Q: How does a small protein grip a site where exposed leucines and aromatic rings lie among charged side chains?

A: It has to cover the greasy surface without leaving polar groups buried and unpaired. The target here is a LysR substrate-binding domain-containing protein from Gammaproteobacteria, and the binder is a 77-residue minibinder. Every structure and outcome we discuss is computed, not measured.

Q: The target sequence is: MSSIHPSRNELARKLEEVPLGLFAAPDYIERMGMPSSLAELKTHRCILFLIPSTGRALPWQLCEGGVDVDWMPEAALEVTDDPLGVVSLAESGLGICQAYDFIVAERIARGTLVEIMPETARAPARFFADLCPP

The starting binder is: SEKLEFLGPELVENEDDNKITLEIEVRLGGEEIILTFTYDKDTKELTVTAKFPDDEEPVAFELSEESHYQFMDFPSR

Predicted structure:
């Protein structure tokens, strides 16, 4: 009946507040070390998805020293055909991925992924389409 | 203070094998809402719906292309 449920807007707004974190397998960290700065992160293998319509990777939206940054690695594994595989590749030890905590929570709990540089996590600035800016 | 609480993800595969579905129960303002993320392997489209307890049918979110990929790291294997 109604095309808009009142709680739908509040839910969408809250979802947009969820930070994206960085995650890698313990085996990857054992081999490559734990990065502790965005400068060090640039030397790591980062797993990026390329947007099909543009062929471009989304920058990682991070925070450093209280400042929001759009960050792009220098060395990346680029995934073109399976956006659902980025976390699986990270879990396999191939590099670092960016994801929401709720997507990887079970992997964190069982120890197949660990969070990297949690102080850099921030909510992205994007919105669900039905909550687009006025 | 009101906050969004995640009660745990659960992977559910569709029977026809063309879609991957993740259901996440969340709590907001005392309501337990089921978020369903569905990825169509043929069309490469992500759909997100929310089932509110007082509604008969779920409601769909419209996603930007960028949100589409930032929500999507389902276990696909």
């Amino acid at each position: 009946m109604s095309s808009i449920h009142p709680s739908r807007n509040e839910l969408a707004r809250k979802l947009e507040e969820v930070p994206l974190g960085l995650f890698a397998a313990p085996d990857y960290i054992e081999r490559m070390g734990m990065p502790s700065s965005l400068a060090e992160l640039k030397t790591h293998r980062c797993i990026l998805f390329l947007i099909p319509s543009t062929g471009r990777a989304l920058p990682w939206q991070l925070c450093e020293g209280g400042v929001d940054v759009d960050w792009m690695p220098e060395a990346a594994l680029e995934v073109t055909d399976d956006p659902l595989g980025v976390v699986s590749l990270a879990e396999s030890g191939l590099g670092i991925c960016q994801a929401y905590d709720f997507i990887v929570a079970e992997r964190i709990a069982r120890g197949t992924l660990v969070e990297i540089m949690p102080e850099t996590a921030r909510a992205p600035a994007r919105f669900f389409a039905d909550l687009c800016p006025p | 203070s009101e906050k969004l609480e995640f009660l745990g993800p659960e992977l559910v595969e569709n029977e026809d094998d063309n879609k991957i579905t993740l259901e996440i129960e969340v709590r907001l303002g005392g309501e337990e809402i089921i978020l369903t993320f569905t990825y169509d392997k043929d069309t490469k489209e992500l759909t997100v719906t929310a089932k509110f307890p007082d509604d008969e049918e779920p409601v769909a979110f419209e996603l930007s292309e960028e949100s589409h990929y930032q929500f999507m790291d389902f276990p696909s294997r």

Each mutant is compared with the incumbent, the best design so far. Does Y69I/F71I, in the binder's helix, hold the target more firmly than the start does?

A: No, about as firmly, the predictions say. I69 keeps the target's F49 and I51, trading P52 and P83 for L58. I71 keeps the target's Y100 and swaps F102 for F127. One set of nonpolar contacts seems to replace another, and the start remains the incumbent.

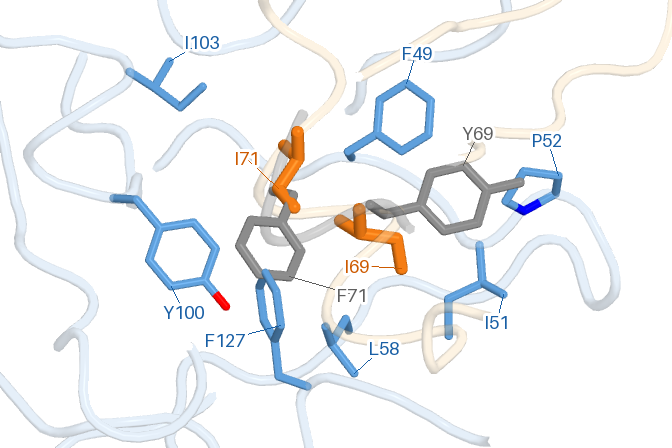
Y69I/F71I by the target's F49, I51 and Y100, with old side chains gray, new ones orange and target residues blue. Throughout, dashed lines are the polar contacts of just the one model drawn; some don't hold up in repeat predictions, and the text doesn't count them.

Q: Does L63I/F71W help or hurt?

A: Neither, as modelled, so it is not kept. Loop residue 63 meets the target's F128 either way. Tryptophan at 71, though larger, retains the target's Y100 and loses F102.

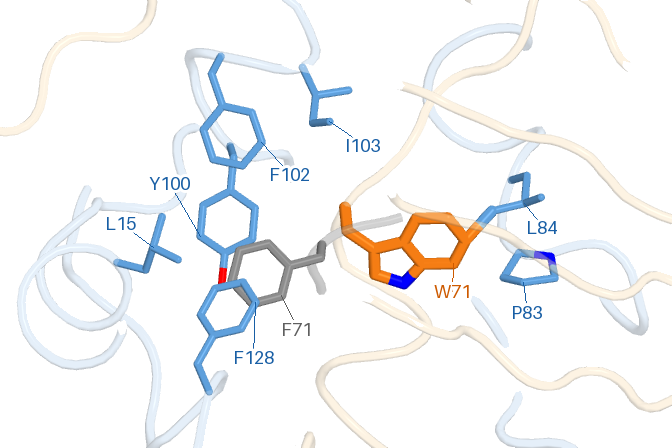
F71W near the target's Y100 and F102.

Q: Should I expect E66P/D73M to boost binding?

A: Yes, a boost is predicted, and this becomes the incumbent. In the helix, P66 only grazes the target's L58, where glutamate packed. Loop residue D73 lay against the target's V86 and V87; methionine brushes those along with P83, Q98, A99 and I103. Removing acids from greasy surroundings may be the benefit, though neither mutation is tested alone.

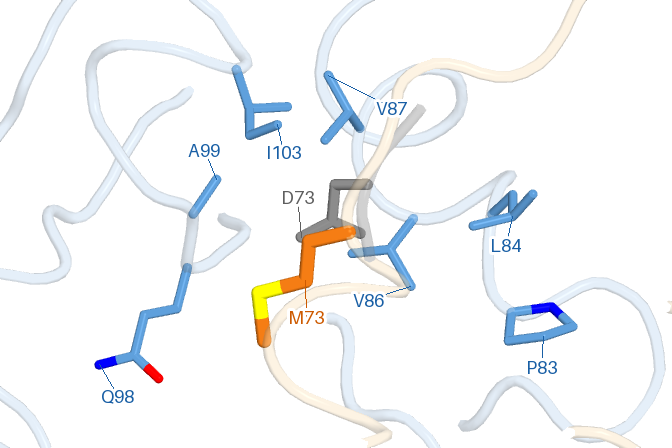
D73M among the target's P83, V86, V87 and I103.

Q: Is the target held more firmly with F6Y/M72K/M73F?

A: No, predicted binding is far weaker, with no reliable pose to inspect. In the incumbent, F6 on the first strand covers the target's L15, V18 and F102, while M72 lies on F49 and P83. A hydroxyl or a charge could be costly there, and a rigid ring at 73 might not fit.

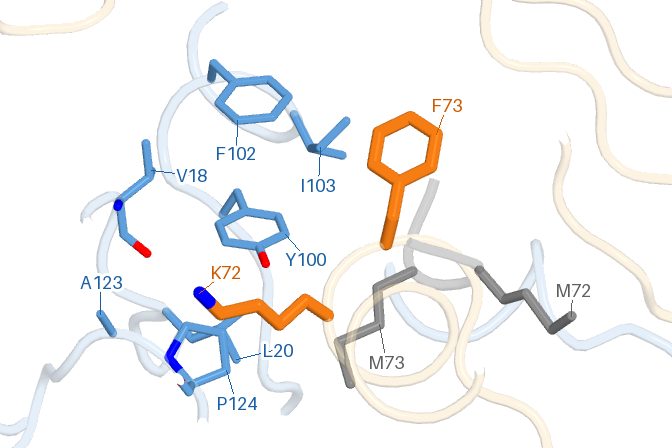
M72K/M73F laid onto the incumbent's pose, near the target's Y100, F102 and I103.

Q: Does F71Q/P75R help or hurt?

A: It hurts in the model, and the binder shifts. Q71 leaves the target's Y100 and F127 for I51 and L58. Loop residue 75 leaves the target's I103 and R107 for F49 and L58, hydrogen bonding to the latter's backbone. Polar replacements may suit the old sites poorly, especially arginine beside arginine.

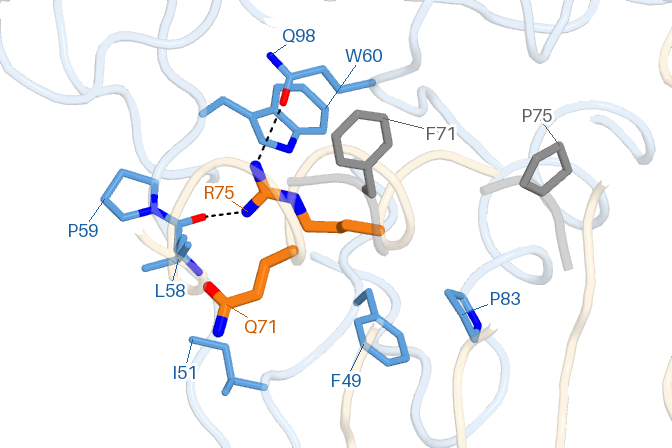
F71Q/P75R by the target's F49, I51 and L58, with the old binder laid onto the new pose.

Q: Should I expect a boost from A60P/Q70Y/S76R?

A: Yes, a boost is likely, and all three carry forward. Helix residue Q70 hydrogen bonded to the target's Q61; tyrosine packs against L20, L58, Q61 and Y100 and bonds to the backbone of P59. In the tail, S76 bonded through its backbone to the target's L84 and S88; arginine lies along L84 and forms a salt bridge with D82. Loop residue P60 just reaches the target's R8. Both larger side chains pair packing with a polar partner, which plausibly explains the gain.

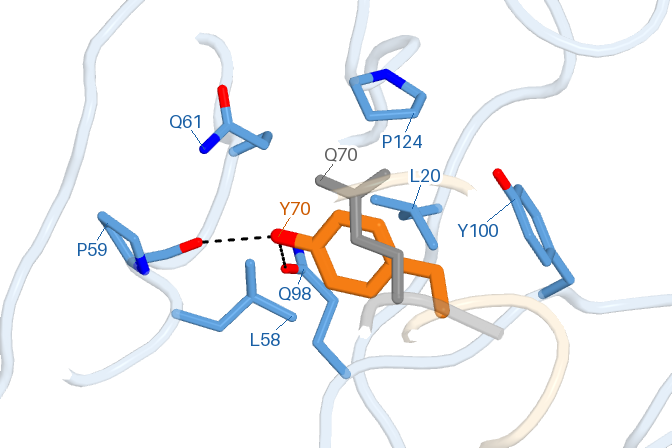
Q70Y among the target's L20, L58, P59, Q61 and Y100.

Q: Does L28T/F61Y/R77H give a firmer hold?

A: No, the computed hold is weaker. Strand residue 28 gives up packing on the target's S7, E10 and L11 for a hydrogen bond to K14. Loop residue Y61 bonds to the backbone of the target's R8 and A12 but loses L15. Residue 77 skims the target's R107 either way. The new bonds apparently do not repay the lost packing.

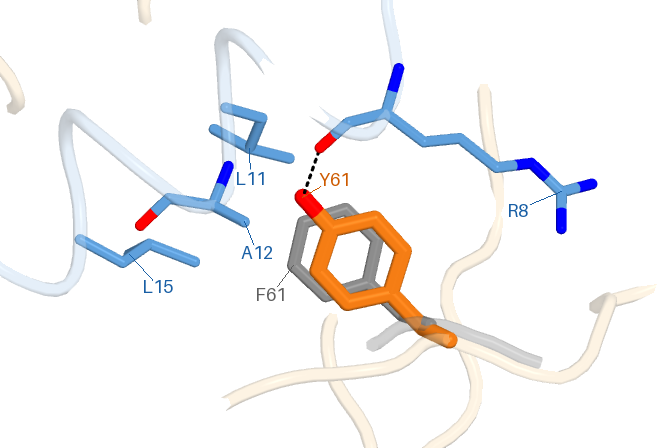
F61Y beside the target's R8, L11, A12 and L15.

Q: Does S67P/M73Q help or hurt?

A: It hurts badly in the prediction, and the pose moves. Proline cannot donate the hydrogen bond S67 made to the target's E16, and it may distort the binder's helix. Residue 73, now polar, leaves the target's F49 and V86 for A99, Y100 and I103.

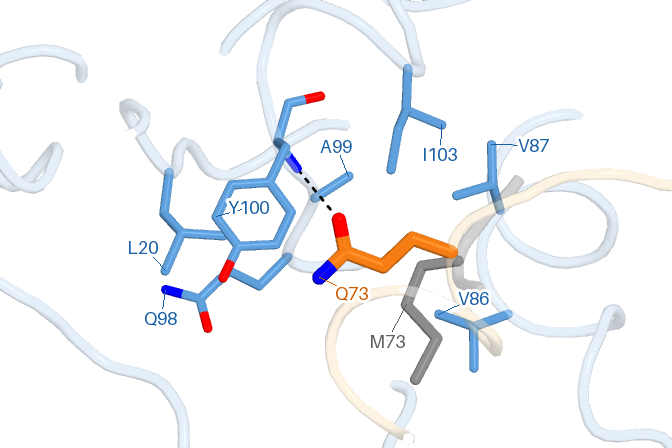
M73Q near the target's V86, A99, Y100 and I103.

Q: Should I expect F52E/P75A to improve binding?

A: No, expect a steep decline. Loop residue F52 rested on the target's H5 and R8, whereas glutamate hardly reaches R8 and forms no salt bridge. A75 keeps proline's contacts with the target's V87 and R107 and adds a backbone hydrogen bond. Lost ring packing or a looser tail could be responsible.

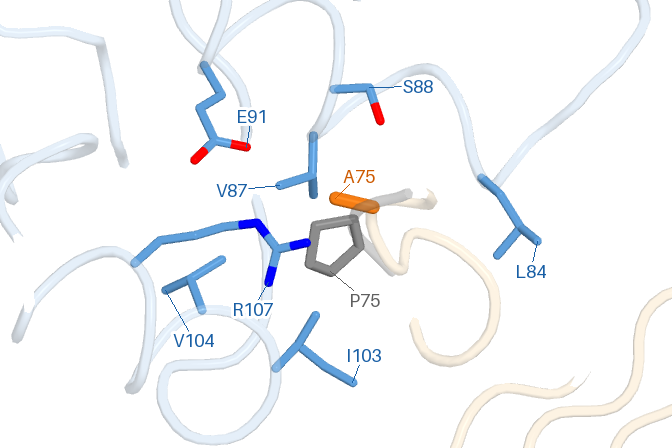
P75A by the target's V87 and R107.

Q: Is the grip firmer with E2Y/F74I?

A: No, it is predicted to be less firm. Near the binder's N-terminus, residue 2 keeps its backbone bond to the target's K14, and loop residue 74 still meets the target's I103. The binder's L63 loses the target's E16, but the contacts offer no clear explanation.

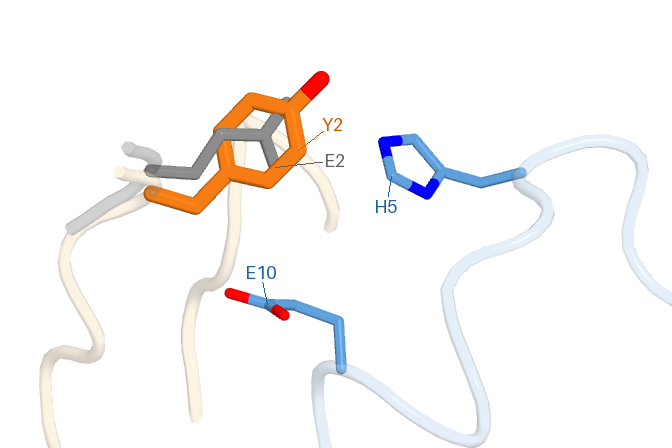
E2Y near the target's H5 and E10.

Q: Does Y69F/F71I/F74G help or hurt?

A: It hurts, as computed, and the binder repositions. Residue 69 leaves the target's F49 and P52 for F128, and 71 leaves L15, Y100 and F102 for L20, Q98 and A99. Glycine at 74 loses the target's I103. Trimming three aromatic side chains together may remove what sets the helix in place.

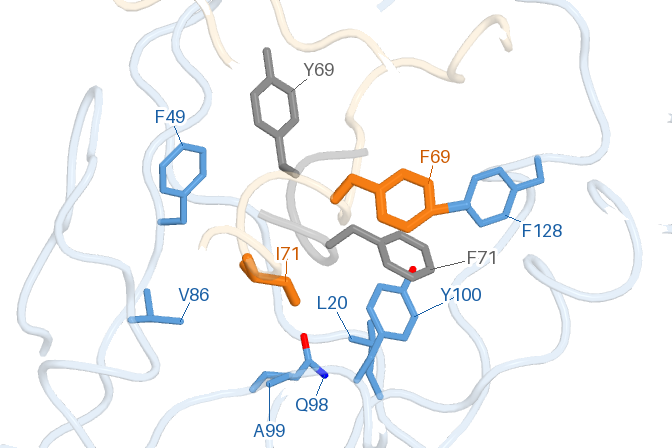
Y69F/F71I near the target's L20, Q98, A99 and F128, with the old binder laid onto the new pose.

Q: Should I expect P9V/S67T to strengthen binding?

A: Yes, a large boost is predicted, making this the incumbent. On the first strand, V9 packs against the target's F102, which proline only grazed. T67 keeps serine's hydrogen bond to the target's E16 and also packs against it. Elsewhere, the binder's K41 gains a salt bridge with the target's D82. Valine suits strands and threonine adds a methyl group, so either could contribute.

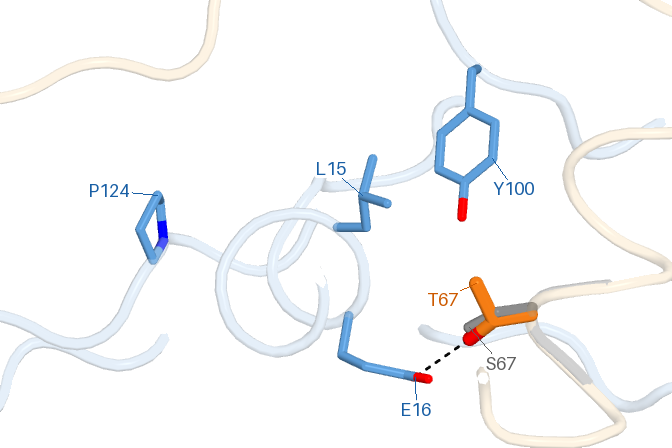
S67T beside the target's E16.

Q: Does V59G/Y69I bind more firmly?

A: No, far less firmly in the model, with a shifted pose. Loop residue 59 loses its faint contact with the target's R8. Y69 covered the target's F49, I51, P52 and L58, but isoleucine ends up on L15. Y69I was tolerated alongside F71I in the starting design, so its cost may depend on the surrounding sequence.

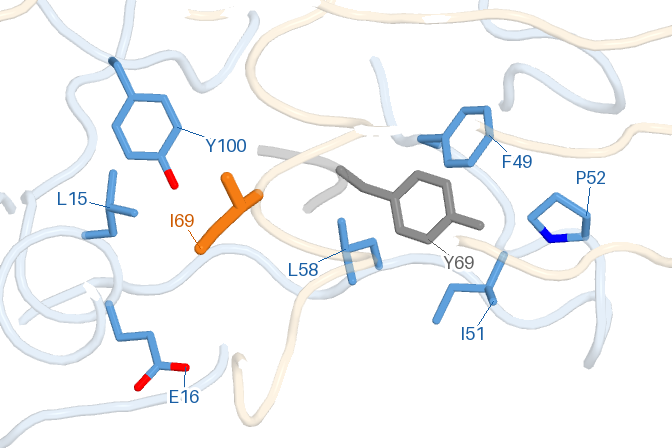
Y69I with the target's L15, F49, I51, P52 and L58.

Q: Does Y69I/F74G help or hurt?

A: It hurts greatly, by prediction. The pose shifts, I69 again lands on the target's L15, and G74 loses I103, barely reaching G85. The recurring displacement casts suspicion on Y69I, though both mutants also introduce a flexible glycine.

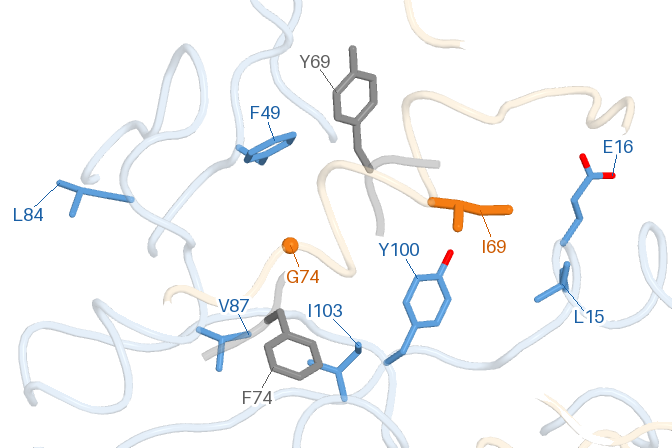
Y69I/F74G with the target's L15, F49 and I103.

Q: Should I expect D17P/Y69I/F74G to boost binding?

A: No, expect a sharp decline, with no trustworthy pose. Loop residue D17 had no stable target contact, and proline there does not rescue the loss of the two rings.

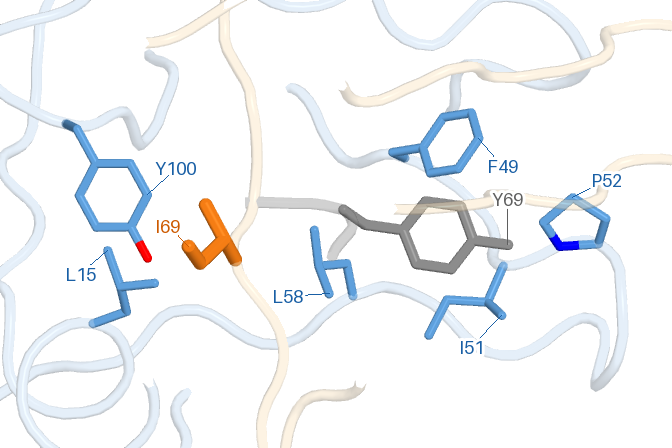
Y69I laid onto the incumbent's pose, by the target's F49, I51, P52 and L58.

Q: Is the target bound more firmly with I33R/Y69H?

A: No, less firmly, according to the model. Strand residue 33 still meets the target's L11, but now brings a charge to that leucine. H69 keeps the target's F49, I51 and L58 and loses P52, while the binder's K41 loses its salt bridge. Both replacements may be too polar for their neighbors.

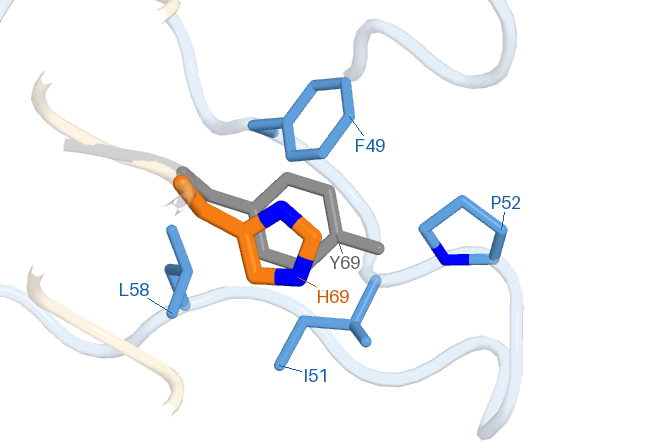
Y69H by the target's F49, I51, P52 and L58.

Q: Which design comes out best?

A: The one carrying P9V/A60P/E66P/S67T/Q70Y/D73M/S76R, predicted to bind far better than the start: SEKLEFLGVELVENEDDNKITLEIEVRLGGEEIILTFTYDKDTKELTVTAKFPDDEEPVPFELSEPTHYYFMMFPRR

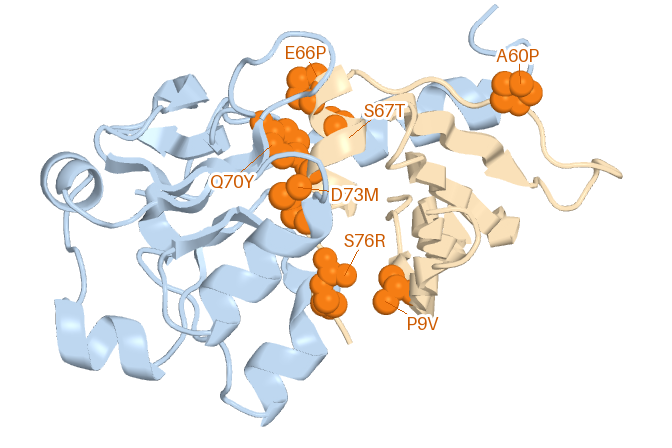
The final complex, with the target pale blue, the binder pale orange and the changed side chains as orange spheres.

Q: What does this target want from a binder?

A: The predictions favor broad nonpolar cover, though mutations made in groups leave individual credit uncertain. At the center, the binder's Y69 spans the target's F49, I51, P52 and L58, while Y70 reaches L20 and Y100 and hydrogen bonds to the backbone of P59. The binder's F6, V9 and F71 cover the target's F102; M72, M73 and F74 cover P83, V86 and I103; and L28, I33, F52 and F61 cover L11.

They favor polar groups that have partners: the binder's T67 with the target's E16, and its K41 and R76 with the target's D82. They disfavor trading packing for polarity, putting proline at 67, replacing P75, and, once Y70 is present, shrinking the rings at 69 and 74.